A minibinder against a DUF6894 domain-containing protein

An aspartate in an acidic loop marks this site on the target, a DUF6894 domain-containing protein. Nearby are two strand histidines and a second loop carrying two isoleucines and an arginine. All structures and effects on binding here are a prediction model's estimates, not measurements.

Target sequence: MTQVFFHCSNDDEILIDRRGTSVCDLSEARDHATRVMHALISAETEEDWRDWVLHVADDLDEEIFAVPFSSVLGPMH

Starting binder, 77 residues: ARSLEMFARLLGLSPEDSRRFKALFEEFERSYRERHPGASDAEVKRAFMEIVRTVADRAQSKRGFSIADLARAVRAR

Modelled complex:
Amino acid sequence: MTQVFFHCSNDDEILIDRRGTSVCDLSEARDHATRVMHALISAETEEDWRDWVLHVADDLDEEIFAVPFSSVLGPMH
Amino acid sequence: ARSLEMFARLLGLSPEDSRRFKALFEEFERSYRERHPGASDAEVKRAFMEIVRTVADRAQSKRGFSIADLARAVRAR
């Protein structure tokens, strides 16, 4: 089990993960990243998430990977 | 340092503020090792990043984050 942190940012704003999440492997971290993004999009419907990036980092805040929110968003309507 | 670079980018720090960020880490490290003889490099960095995450979370935006606030938090430890 490895503790990973899921930080979000756009050009002006940041959402810092203070708690972190224990995951067994990269596949689980990737699944959790998708859930975090969907949860935020659903919770803050007035926010334009297309410019946001999720940064997944270890407990030393070394980046493991990053995912643009656009990757889970459909085409603009 | 590697993890400092990721978080400096996440916070949108200027080159000057990135240098001040690194200088604060070095100040914290010296103080921490005096208080915790035998601390590993990872332990020092983990402790520092916990403070950084706390200050960044409180700021809620890149504009709200300041090196001065971080310095006060580091020196209060």

The starting binder is the first template. Its helix 1 faces target H7, H55 and the aspartate, D61. Helix 3 spans the site from target L60 to R18, and the loop after it lies along target N10 to I14.

Bearing M6→F, the binder is predicted to bind the target much more strongly. The helix 1 methionine touches target D61 and E63; phenylalanine keeps both and also reaches H55 and A57. Its flat, nonpolar ring probably covers that strand better than a flexible chain does. This mutant becomes the template.

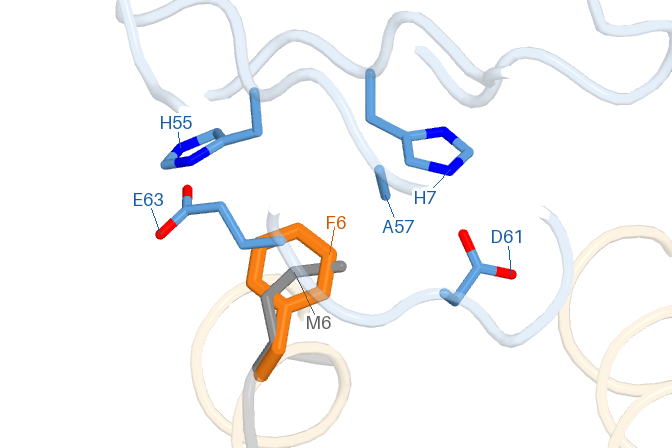
M6→F near target H7, H55, A57, D61 and E63, with the old side chain gray, the new one orange and target residues blue. Each close-up shows one of several predicted models, with close polar atoms joined by dashes; only those that persist from model to model count as bonds in the text.

D57→I in the binder: likely a poorer binder than the template. Isoleucine on helix 3 still meets target I16 and R18 but cannot replace the aspartate's salt bridge to R18. Binder T54 also loses R18, and A56 loses target I16, suggesting that the charge pair steadies this end of the helix.

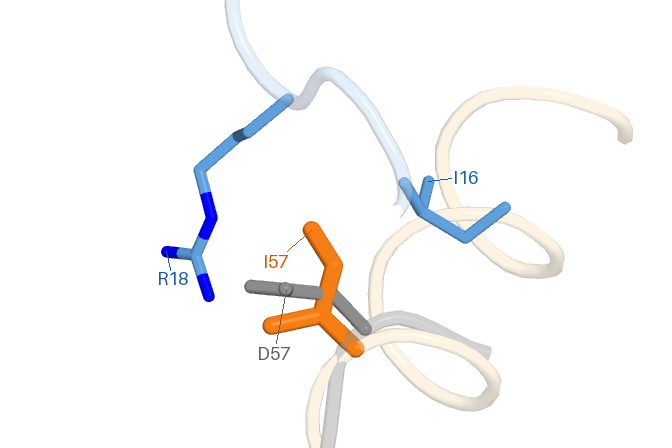
D57→I beside target I16 and R18.

Predicted effect on affinity, F6→Y: strongly detrimental. Tyrosine keeps target A57, D61 and E63 but loses H55, and binder R53 loses its salt bridge to target D61. The added hydroxyl may be hard to accommodate, shifting the ring at a cost that new contacts elsewhere do not repay.

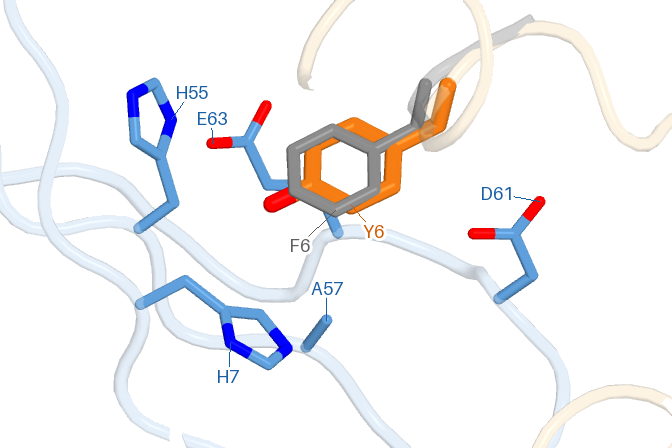
F6→Y among target H7, H55, A57, D61 and E63.

Incorporating L10→V is expected to reduce affinity sharply. Leucine on helix 1 rests against target H7 and H55, whereas valine keeps H55 and trades H7 for I14. The shorter side chain seems unable to span both histidines.

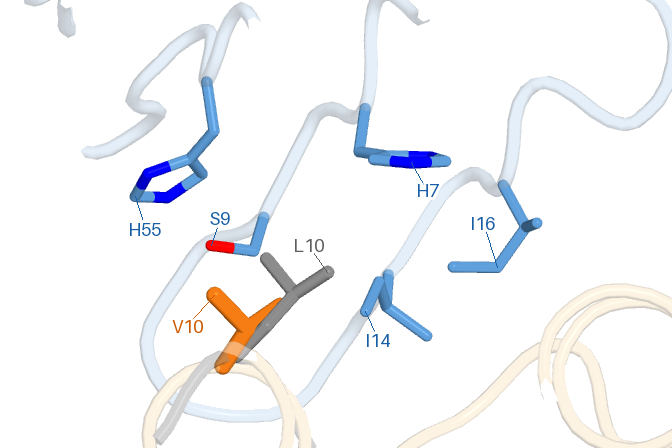
L10→V with target H7, I14 and H55.

With M49→W, modelled binding is much weaker. The helix 3 methionine lies against target D61. Tryptophan retains this contact and hydrogen-bonds to the target L60 backbone, but binder K45 loses its own bond there and its salt bridge to target E62. Binder F7 also leaves target H7, so the bulky ring probably displaces its neighbours.

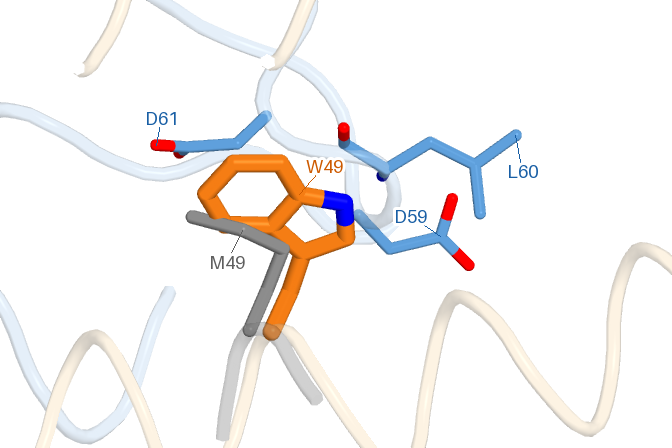
M49→W beside target D59, L60 and D61.

T54→E in the binder: likely a better binder than the template. On helix 3, threonine hydrogen-bonds to target R18, while glutamate simply rests against it. A negative charge near arginine may help, but no salt bridge appears, and the contacts alone do not explain the gain. The mutation joins F6 in the template.

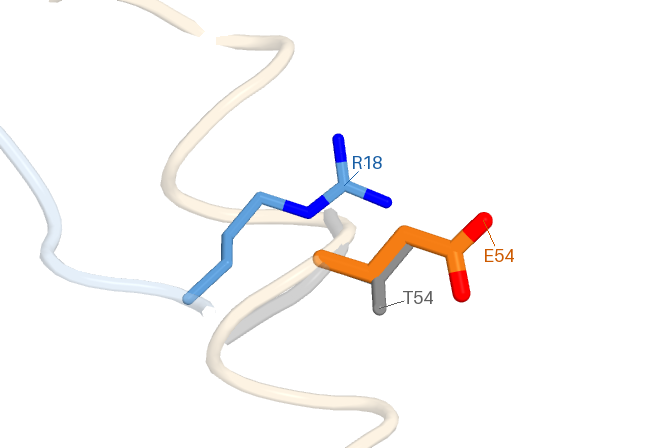
T54→E next to target R18.

Computed effect on affinity, F6→L/L24→V: strongly detrimental. Leucine at position 6 keeps target H55 and E63 but gives up H7, A57 and D61, including a backbone hydrogen bond to D61. Position 24, on helix 2, has no stable contact with the target either way. Losing the ring is a plausible cause, though valine could also disturb the binder's fold.

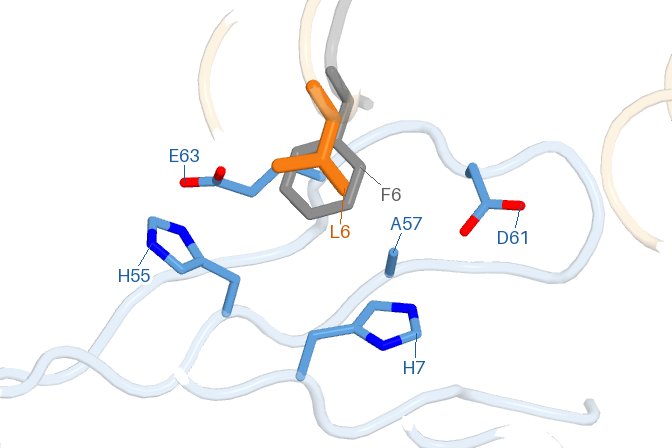
F6→L among target H7, H55, A57, D61 and E63.

Incorporating L10→S/R63→E is predicted to reduce affinity greatly. The mutant cannot be placed reliably on the target, so only the old contacts offer clues. Serine removes the nonpolar bulk that covers target H7 and H55, and glutamate reverses the charge of a loop arginine that pairs with target D12. Either or both could be responsible.

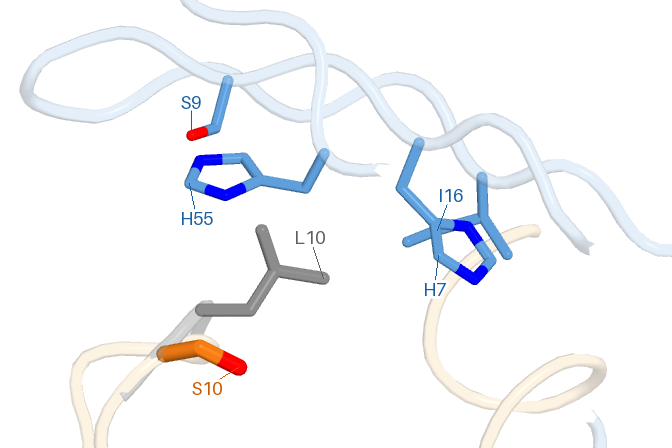
L10→S laid onto the earlier design's pose, near target H7, S9, I16 and H55.

Bearing A1→S/Q60→G, the binder is expected to bind more strongly. At the N-terminus, serine turns a glancing contact with target E62 into a hydrogen bond. In the loop after helix 3, glutamine only grazes target E13 and I14, whereas glycine bonds to I14 backbone to backbone, perhaps through its greater flexibility. Binder R53 also gains a hydrogen bond to the target D59 backbone. The two mutations' contributions cannot be separated, and both enter the template.

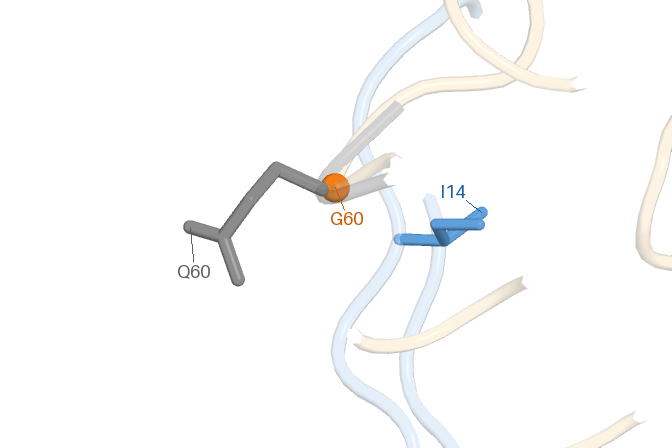
Q60→G beside target I14.

L10→T/R53→L in the binder: likely a far poorer binder than the template. No dependable model of the complex emerges. In the template, R53 on helix 3 lies across target F5, H7 and I16 while bonding to D59 and D61. Leucine cannot supply those polar links, and threonine at position 10 offers the histidines less nonpolar surface, so both mutations are suspect.

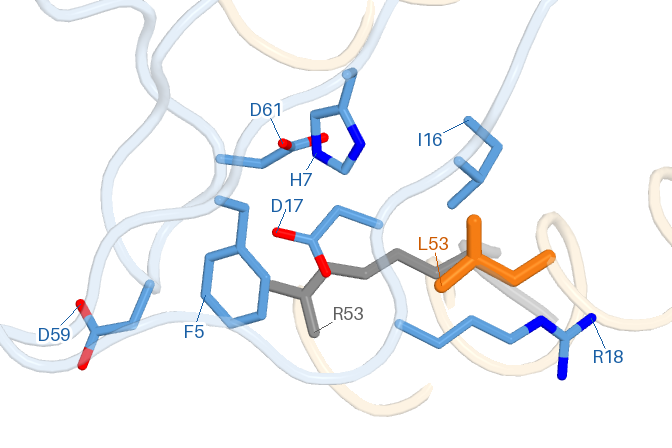
R53→L among target F5, H7, I16, D59 and D61.

Expected effect on affinity, M49→Y: strongly detrimental. Tyrosine still touches target D61, and binder F6 and R9 gain contacts, but F7 loses target H7 and R53 loses its bond to target D59. Both rings tried here separate F7 from that histidine, which suggests a space better suited to slender methionine.

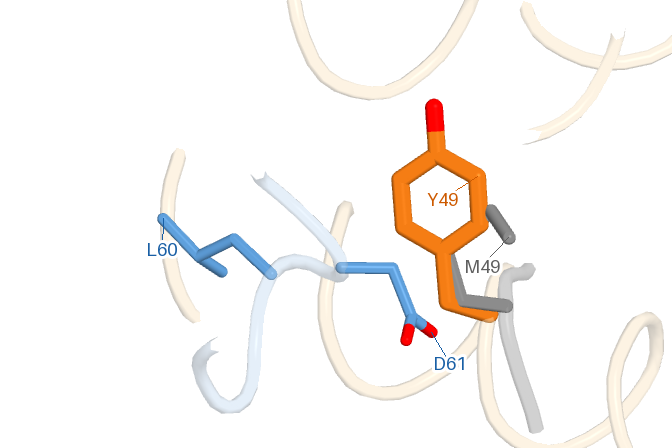
M49→Y beside target L60 and D61.

Incorporating G60→M is predicted to reduce affinity. The backbone hydrogen bond to target I14 gives way to a faint contact, and binder R53 loses its bonds to target D59 and D61. A side chain here may keep the binder's loop from settling against the target backbone.

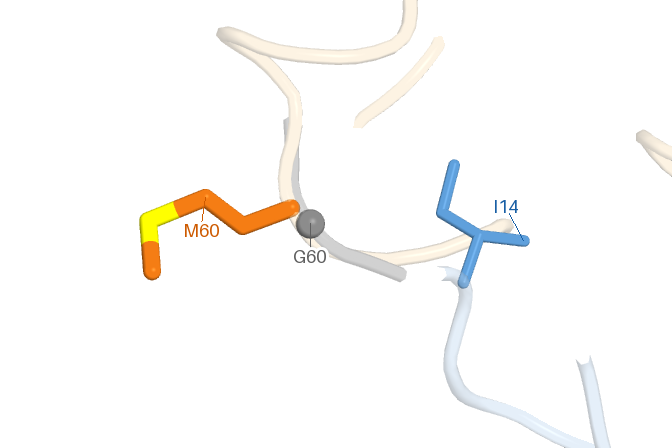
G60→M next to target I14.

Carrying R9→E/G60→D, the binder is computed to bind much less strongly. Position 9 on helix 1 makes no lasting target contact before or after. Aspartate at 60 loses the backbone bond to target I14, and binder S61 and R63 lose contacts with target D12. Extra negative charge may also be unwelcome at this acidic site, though neither mutation is tested alone.

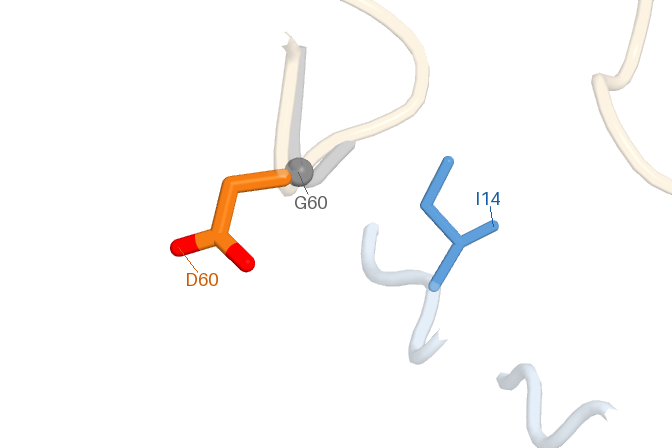
G60→D next to target I14.

A56→L in the binder: likely far poorer than the template. The helix 3 alanine touches target I16, and leucine adds I14. However, binder R53 comes away from target F5 and I16, and binder F7 from target H7. The larger side chain apparently wins its contact by crowding out more useful ones.

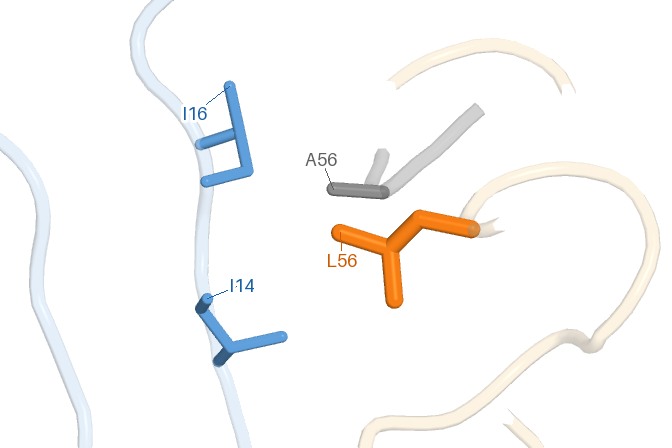
A56→L beside target I14 and I16.

Predicted effect on affinity, L10→K: strongly detrimental. The mutant's placement is too uncertain to read contacts from. Lysine would bring a charge where leucine covers target H7 and H55, and burying it is probably costly. As with valine, changing this position alone is enough to set the design back.

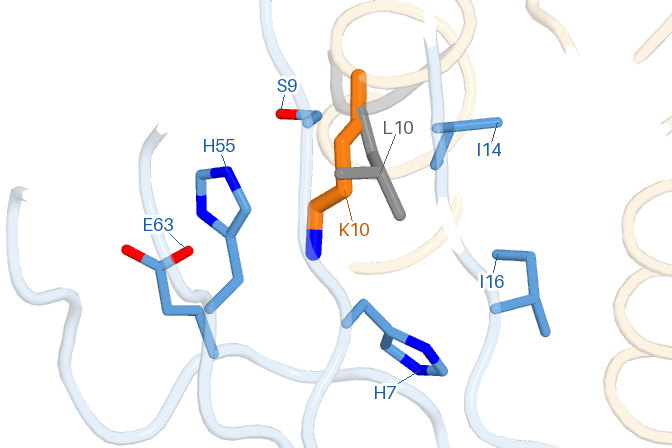
L10→K with target H7, H55 and E63.

Incorporating D57→P is expected to reduce affinity. Proline touches target I14 in place of I16 and R18, and the salt bridge disappears. Target R18 instead bonds to the binder backbone at positions 53, 54 and 56. Proline may distort the helix, but the lost charge pair is what this mutant shares with D57→I.

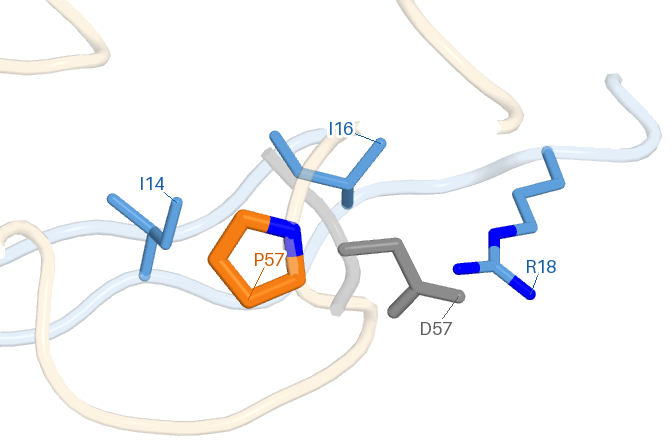
D57→P near target I14, I16 and R18.

Bearing R53→N, the binder is predicted to bind much less strongly. Asparagine still touches target I16 and hydrogen-bonds to D61, but it loses F5, H7, the D59 backbone and the salt bridge. Arginine's combination of length and positive charge appears to be what fits.

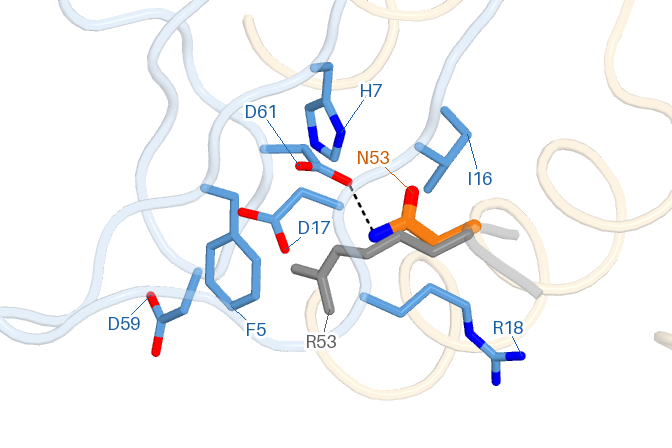
R53→N among target F5, H7, I16, D59 and D61.

The best design overall carries A1→S/M6→F/T54→E/Q60→G. It is predicted to bind far better than the start, with a confidently modelled interface.

Final sequence: SRSLEFFARLLGLSPEDSRRFKALFEEFERSYRERHPGASDAEVKRAFMEIVREVADRAGSKRGFSIADLARAVRAR

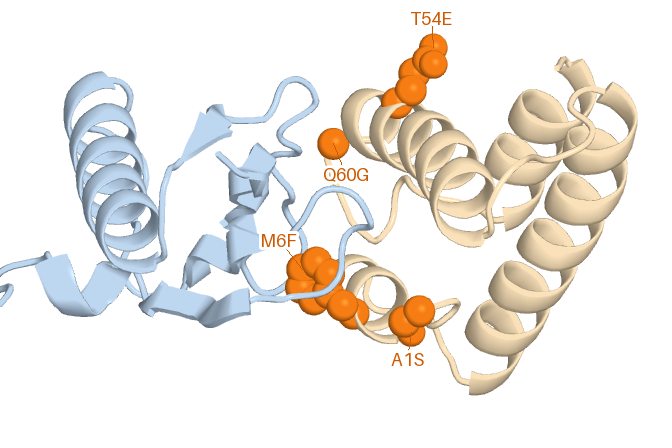
The final complex, with the target pale blue, the binder pale orange and side chains that differ from the start as orange spheres.

The predictions favor a binder that covers target H7 and H55 with nonpolar side chains from helix 1: phenylalanine at 6 and leucine at 10, alongside F7. On helix 3 they favor arginine at 53, reaching across the strand to target D61, with slim methionine at 49 and small alanine at 56. Acidic residues at 54 and 57 suit target R18, while binder K45, R46 and R63 pair with target E62, D59 and D12, respectively. Glycine at 60 suits backbone pairing with target I14, and serine at 1 adds a hydrogen bond of uncertain individual value.

The predictions disfavor tyrosine at 6, shorter or charged residues at 10, aromatic rings at 49, added bulk at 56 or 60, and removal of the charge at 53 or 57. Here, a new contact tends not to pay when it displaces those around target H7 and D61.